# Tuning an antibody against DNA polymerase III subunit chi

A tryptophan sits on a helix of DNA polymerase III subunit chi, from Pseudomonadota, with charged residues nearby. This patch is the target for an antibody Fv. Every structure and change in binding described here is predicted, not measured.

Target sequence: MTRIDFHLNVSDHLLYTCRLIRKAYGSGLKIVCYSTRPEVLENLDKLLWTFSEEDFLPHVLSGHPGVADTPIVLTDKADDISHYDLLINLDEQWPPFFARFERLVEIVGTDESNKALARQRYKFYKERGYPLNTFDRATA

Starting antibody: VH: EVKLLESGGGLVQPGGSQKLSCAASGFTFSKYFMSWVRQAPGKGLEWIGEIRPGSGSVNYTPSLKDKFIISRDNAKNTLYLQMSKVRSEDTALYYCARSTAKGMDYWGQGTTLTVSS VL: DIVMTQAAFSNPVTLGTSASISCRSSKSLSKSYGLIFLYWYLQKPGQSPQLLIYQLSNRASGVPDRFSSSGSGTDFTLRISRVEAEDVGVYYCAQLLNFKYTFGGGTKLEIK

Computed backbone of the complex, before any changes:
Amino acid sequence: MTRIDFHLNVSDHLLYTCRLIRKAYGSGLKIVCYSTRPEVLENLDKLLWTFSEEDFLPHVLSGHPGVADTPIVLTDKADDISHYDLLINLDEQWPPFFARFERLVEIVGTDESNKALARQRYKFYKERGYPLNTFDRATA
Amino acid sequence: EVKLLESGGGLVQPGGSQKLSCAASGFTFSKYFMSWVRQAPGKGLEWIGEIRPGSGSVNYTPSLKDKFIISRDNAKNTLYLQMSKVRSEDTALYYCARSTAKGMDYWGQGTTLTVSS
Amino acid sequence: DIVMTQAAFSNPVTLGTSASISCRSSKSLSKSYGLIFLYWYLQKPGQSPQLLIYQLSNRASGVPDRFSSSGSGTDFTLRISRVEAEDVGVYYCAQLLNFKYTFGGGTKLEIK
């Protein structure tokens, strides 16, 4: 059953996602990042190229010919998915294919509308009995 | 210090071809998206296109894609803009810029192309 | 395609007072994780453009805190508190969507 972690009060979503991807990739995991918003995926793509001077994080957007052989995939659809270790949700709705994954990470920002939609996703997972953990990332 | 220096401008006849260069230093050029932007005299900024690291594929402003070819040579830390069949409306100051998720954060000084009959 | 619209000139301002520069998009720019992919650039007289604001409200490195930006939907505003002589120039808004950058026409800041 998919383990679901909510990372709350994240002030810089895309940079936080890059750090999470680096840690997970360094541990040997393969990662899928999901969003229906093309600007989110575009900006994550650019940031992954320059995020760390020391690390090369091999990644592709969905639709790329190499998607099946790439450990980090940025996607808006299920069709390109070939590995199921870790799903990172960068969308306001739950990914429809999330239950295929060993782990799902939900990243919630500081914006009130983003938080409200995240509460709906949390309730959805809770009502269906998924294992849930929350981690508050507010900097104090 | 990040530096971008455009060159290859000057006077070109209508219908001619020109290749502009942008020499980059102070950063790992091969890891960055790079853009060309032009500014006609007395006019605003017009984005021409952007080249990816890795594959080197290019996204162009659609109306310009058959006119311009953006390429890069990572061994020389150089960005290129090849123009063909130039017209008077291509007279402009041409900038190269480093593109990031946070926008175009460093710009060169520009090189002027003048298309004169 | 998205069109970004700016007035060619701001209302003239006195040094030390605040100025506002408006930008309107032809389509609503939707939030994603509290972010709107709207940018502001300044071109000072005789100089190359410089990035001021990225993703609606974040100041680029080295940009003073007297620059701020806000907006939603189709309407966006760059605000400059305590205008200084060095702030003279043309301010461009821009957006990034579907791998395409689109600039506004630019607004010239005028000082009385």

Antibody residues carry a VH or VL label and are numbered sequentially along each chain; unlabelled residues belong to the target. Each round mutates the best design so far, called the parent sequence.

## Round 1: VL Y33F/N98V

Problem: Is VL Y33F/N98V predicted to bind more strongly or more weakly than the parent sequence?

Solution: Far more weakly. VL Y33 lies against H13, L90 and D91 and hydrogen-bonds to the N89 and D91 backbones, while VL N98 grazes P38 and E42. The variant cannot be placed reliably, so contacts offer no explanation. The parent stays.

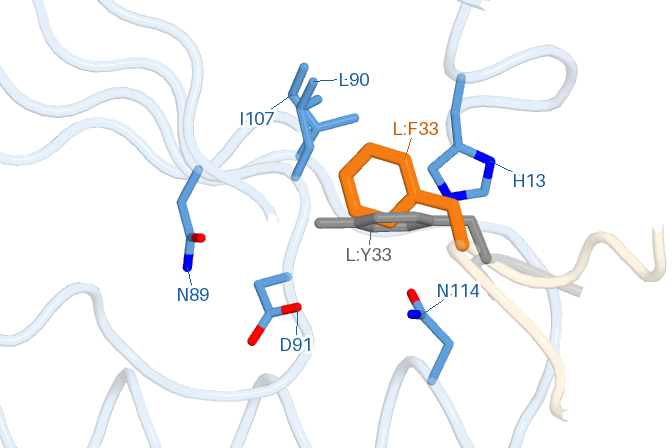
VL Y33F near H13, N89, L90 and D91, with the old side chain gray, the new one orange and target residues blue. Dashes in these pictures mark polar contacts in a single prediction; the text follows the consensus of the predictions, so the two can differ.

## Round 2: VH G54D/VL Y33F

Problem: Is VH G54D/VL Y33F expected to outperform the parent sequence?

Solution: Yes, and both mutations carry forward. VH D54 rests against W49, which glycine only brushed. Lacking a hydroxyl, VL F33 gives up the N89 and D91 bonds and settles among H13, L14, L90 and I107, a largely hydrophobic setting that plausibly suits phenylalanine. This casts suspicion on VL N98V in round 1, without isolating it.

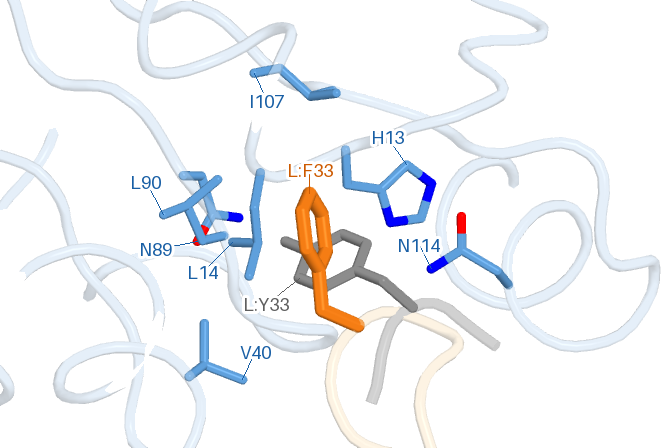
VL Y33F with H13, L14, L90 and I107.

## Round 3: VH Y32W/VL F33L

Problem: Does VH Y32W/VL F33L leave modelled binding better or worse?

Solution: Neither; it looks about equal, so the parent stays. VH W32 still covers T50. VL L33 loses a backbone hydrogen bond to H13 but nestles against H13, L14, V40 and L90. Both positions seem to tolerate another bulky side chain.

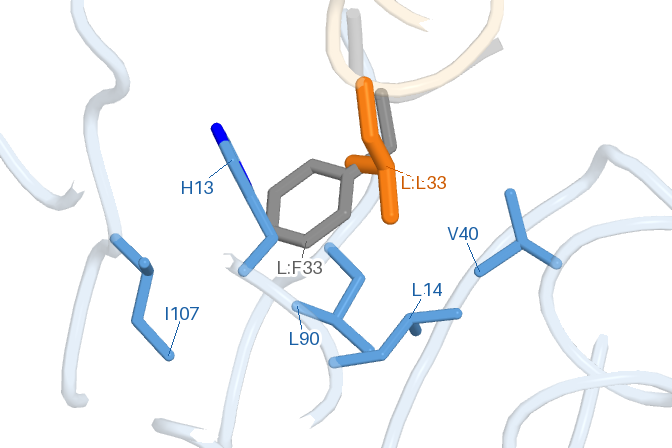
VL F33L with H13, L14, V40 and L90.

## Round 4: VL F37N

Problem: Is VL F37N a stronger or weaker predicted binder than the parent sequence?

Solution: Far stronger, and it becomes the parent. The phenylalanine in CDR-L1 pressed against E39, V40 and N43; asparagine instead hydrogen-bonds to N43. This lone mutation earns the credit, probably because a small amide suits this mostly polar stretch of helix better than a greasy ring. Elsewhere, VH F33 gains contact with W49, and VH A101 with K46.

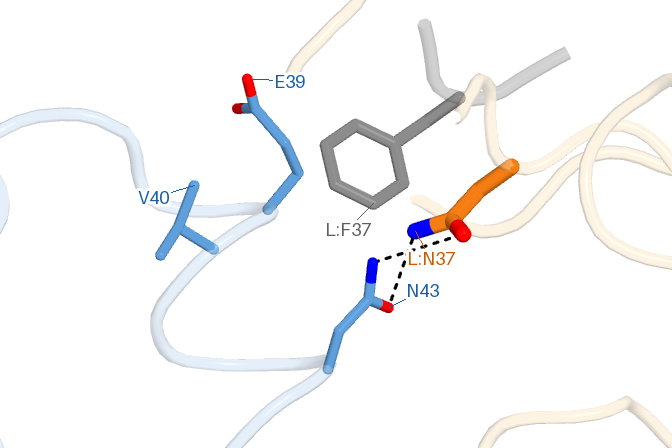
VL F37N with E39, V40 and N43.

## Round 5: VH S30W/VL S30A

Problem: Do the predictions put VH S30W/VL S30A ahead of the parent sequence?

Solution: They do, and both mutations are kept. VH S30 hardly reached W49, whereas the tryptophan meets F56. VL A30 touches E39 just as serine did, and VH K31 gains a bond to the E53 backbone. The added aromatic contact is the likelier cause, though neither mutation is tested alone.

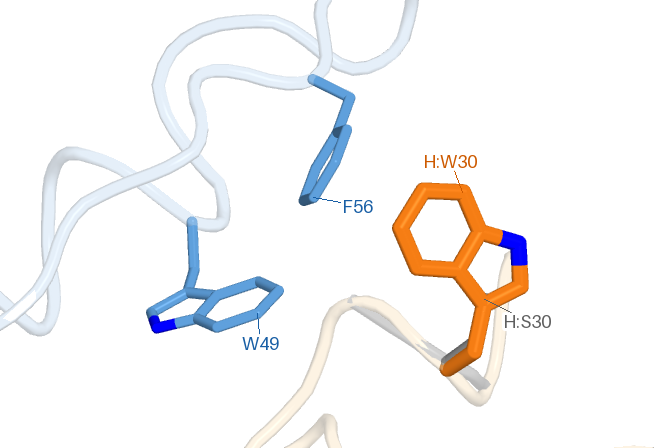
VH S30W with W49 and F56.

## Round 6: VH K31F/VL F99Y

Problem: Is computed binding better or worse with VH K31F/VL F99Y?

Solution: Neither, and the parent stands. VH K31 hydrogen-bonds to the backbones of W49, S52, E53 and D55; phenylalanine trades those bonds for packing against E53 and F56. VL Y99 loses contact with L61 but adds a hydrogen bond to D45. Gains and losses may cancel.

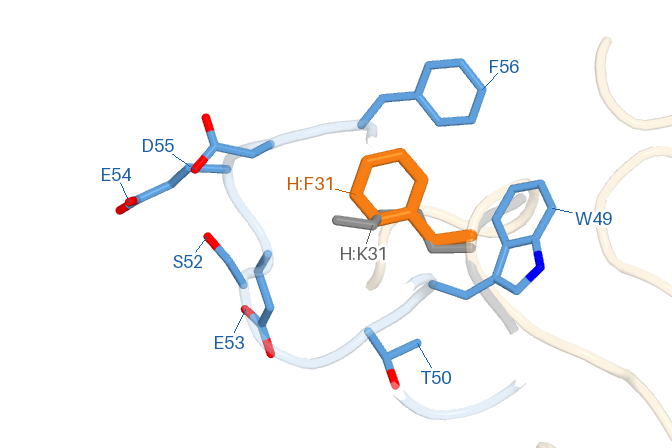
VH K31F with W49, S52, E53, D55 and F56.

## Round 7: VH D54Q/VL F99I

Problem: Should we expect stronger or weaker binding from VH D54Q/VL F99I?

Solution: Much weaker in the prediction, so both are dropped. VH Q54 keeps the W49 contact and adds F56. VL F99 spanned E42, D45, K46 and L61, but isoleucine reaches only E42. Losing that broad aromatic face is a plausible cause, although the glutamine may contribute.

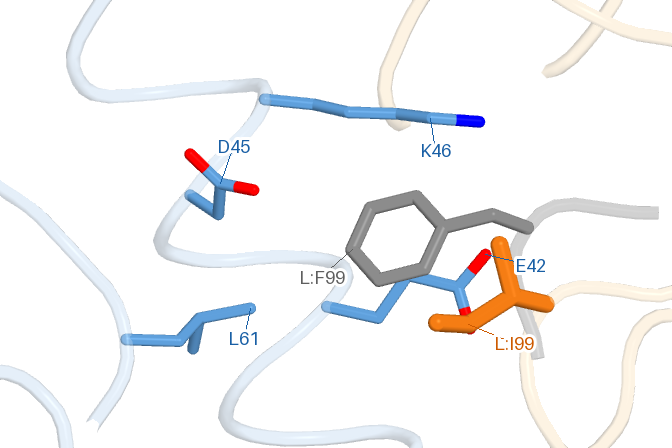
VL F99I with E42, D45, K46 and L61.

## Round 8: VH Y32N/P53T

Problem: Is VH Y32N/P53T predicted to beat the parent sequence?

Solution: No, it falls far short and is discarded. In the parent, VH Y32 covers T50 and hydrogen-bonds to E53, while VH P53 leans on W49. The variant yields no dependable model of the complex, leaving the cause unresolved.

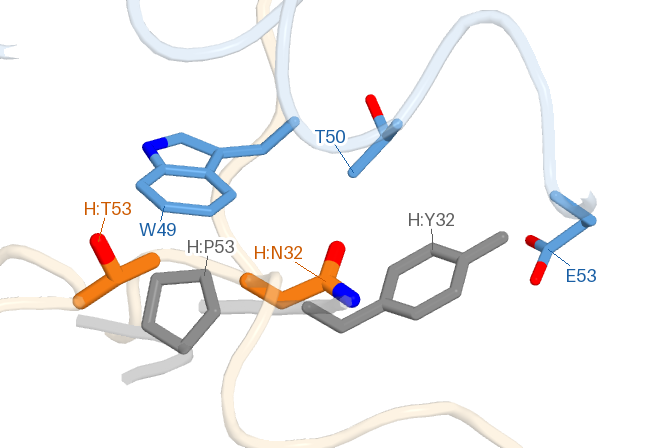
VH Y32N/P53T with W49, T50 and E53.

## Round 9: VH K31V

Problem: Does VH K31V make predicted binding better or worse?

Solution: Worse, so lysine stays. Valine touches E53, but its side chain cannot donate hydrogen bonds to the backbone from W49 to D55. A new bond between VH T28 and E53 does not make up the difference. Phenylalanine lost the same bonds in round 6, where its larger surface or its partner mutation may have compensated.

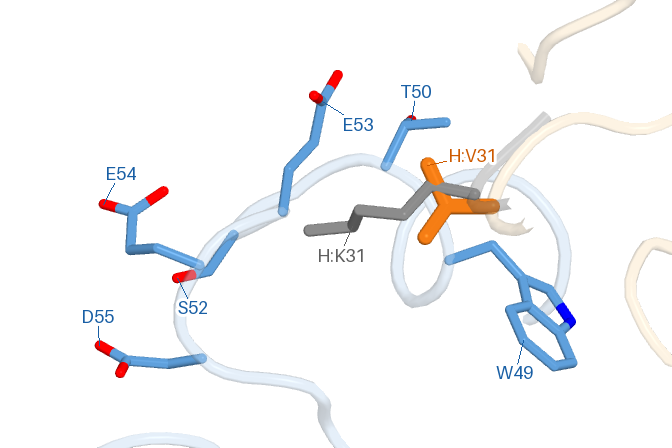
VH K31V with W49, S52, E53 and D55.

## Round 10: VH T100L/VL S32Q

Problem: Is VH T100L/VL S32Q modelled as a stronger or weaker binder?

Solution: Far weaker, and the parent remains. VL S32 hydrogen-bonded to E39; the longer glutamine lies against R37 and V40 instead. VH L100 makes fuller contact with T50 than threonine did, but neighboring VH A101 loses K46 and L47. Extra bulk at either position may disturb the fit.

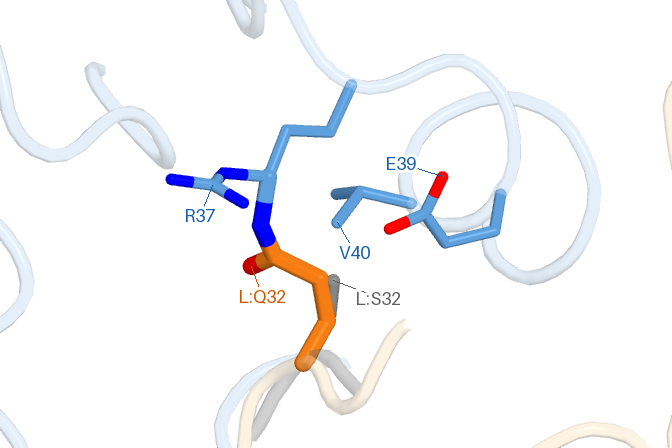
VL S32Q with R37, E39 and V40.

## Round 11: VH S99E/VL Y101F

Problem: Does VH S99E/VL Y101F surpass the parent sequence in computed binding?

Solution: No, it is on par and is not adopted. VH E99 turns a glancing contact with K46 into a salt bridge, while VL residue 101 only skims K46 with either ring. VH E50 already pairs with that lysine, so another acid may add little.

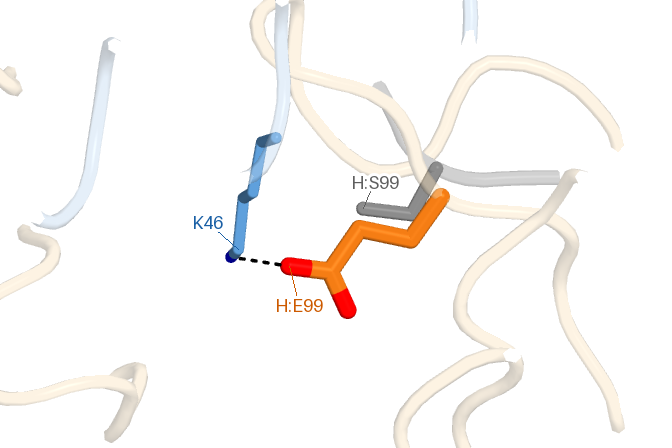
VH S99E with K46.

## Round 12: VH T28V/F33E

Problem: Is binding expected to be better or worse after VH T28V/F33E?

Solution: Worse, so neither is kept. VH F33 lay against K46 and W49. Glutamate still touches W49 and forms a salt bridge with K46, but it also sits near D45, where repulsion may outweigh the benefit. VH V28 loses a faint E53 contact and could share the blame.

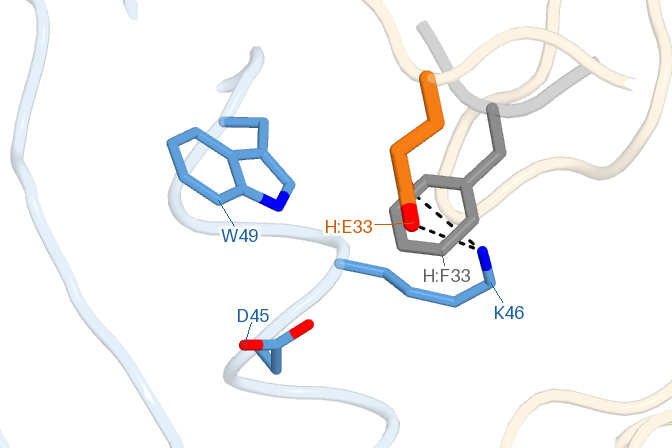
VH F33E with D45, K46 and W49.

## Round 13: VH Y32T/VL S32A

Problem: Is VH Y32T/VL S32A predicted to strengthen or weaken binding?

Solution: To weaken it greatly, so the parent stays. VH T32 scarcely reaches T50 and lacks tyrosine's bond to E53. VL A32 gives up the E39 hydrogen bond and touches R37. Either loss could matter, though this echoes round 8, which also removed the ring of VH Y32.

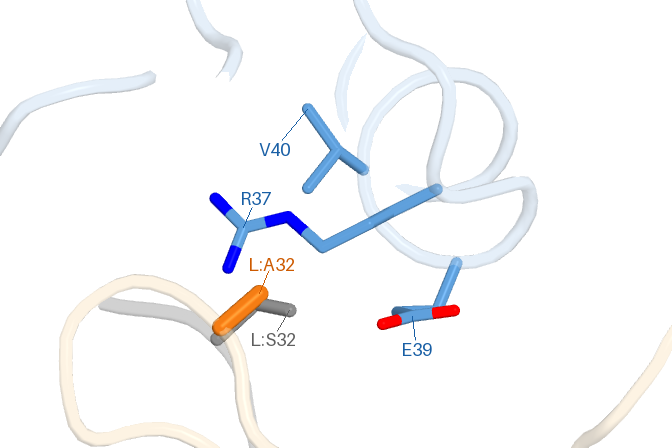
VL S32A with R37, E39 and V40.

## Round 14: VH Y32H/VL L97K

Problem: Does VH Y32H/VL L97K outperform the parent sequence in the model?

Solution: No, they are about level, and the parent is retained. VH H32 keeps the T50 contact without bonding to E53, suggesting that the ring matters more than that bond. VL residue 97 merely brushes E42 as either leucine or lysine.

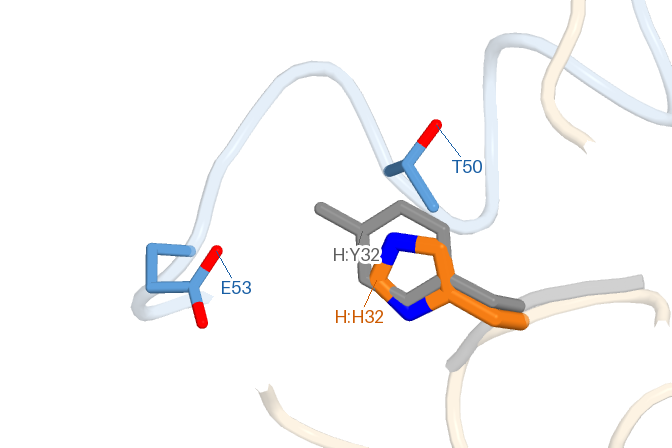
VH Y32H with T50 and E53.

## Round 15: VH D54N

Problem: Does VH D54N leave predicted binding better or worse?

Solution: Neither; it looks about equal, and aspartate stays. Asparagine makes no steady contact with W49, and VL S32 loses its E39 bond while VL L96 gains contact with K46. The negative charge of VH D54 therefore appears dispensable.

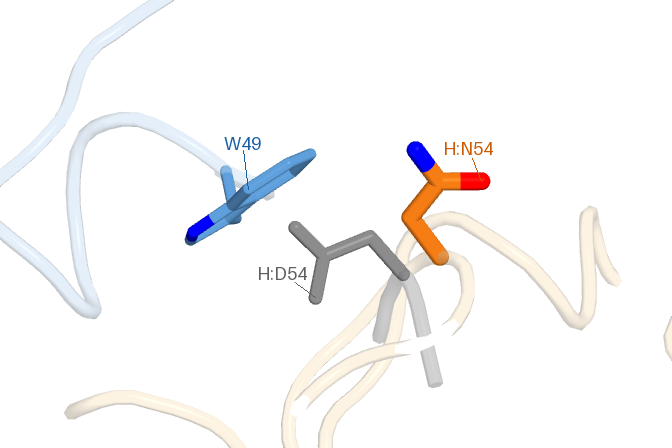
VH D54N with W49.

## The resulting design

The best design comes from round 5 and carries VH S30W/G54D and VL S30A/Y33F/F37N. It is predicted to bind far better than the starting antibody, with a confidently modelled interface.

Final sequence: VH: EVKLLESGGGLVQPGGSQKLSCAASGFTFWKYFMSWVRQAPGKGLEWIGEIRPDSGSVNYTPSLKDKFIISRDNAKNTLYLQMSKVRSEDTALYYCARSTAKGMDYWGQGTTLTVSS VL: DIVMTQAAFSNPVTLGTSASISCRSSKSLAKSFGLINLYWYLQKPGQSPQLLIYQLSNRASGVPDRFSSSGSGTDFTLRISRVEAEDVGVYYCAQLLNFKYTFGGGTKLEIK

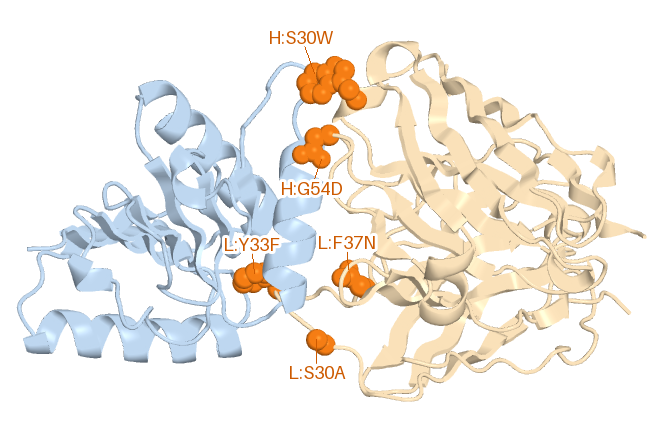
The final complex, with the target pale blue, the antibody pale orange and mutated side chains as orange spheres.

## What this target wants

Along the target helix, the predictions most clearly favor a small hydrogen-bonding side chain, VL N37, facing N43. Nearby, VH E50 and VH R52 pair with K46 and D45, while VH F33 and VH P53 meet W49. Where the helix gives way to a loop, VH K31 donates hydrogen bonds to the target backbone.

Paired mutations give less certain support for aromatics at VH 30 against F56, VH 32 against T50, and VL 99 across E42, D45 and K46. They also point to phenylalanine or leucine at VL 33, beside L14 and L90, and to keeping serine at VL 32.

The predictions argue against valine at VH 31 and, more tentatively, against small non-aromatic residues at VH 32, isoleucine at VL 99, valine at VL 98 and an acid at VH 33 near D45. Neither variant that adds a salt bridge to K46 improves predicted binding.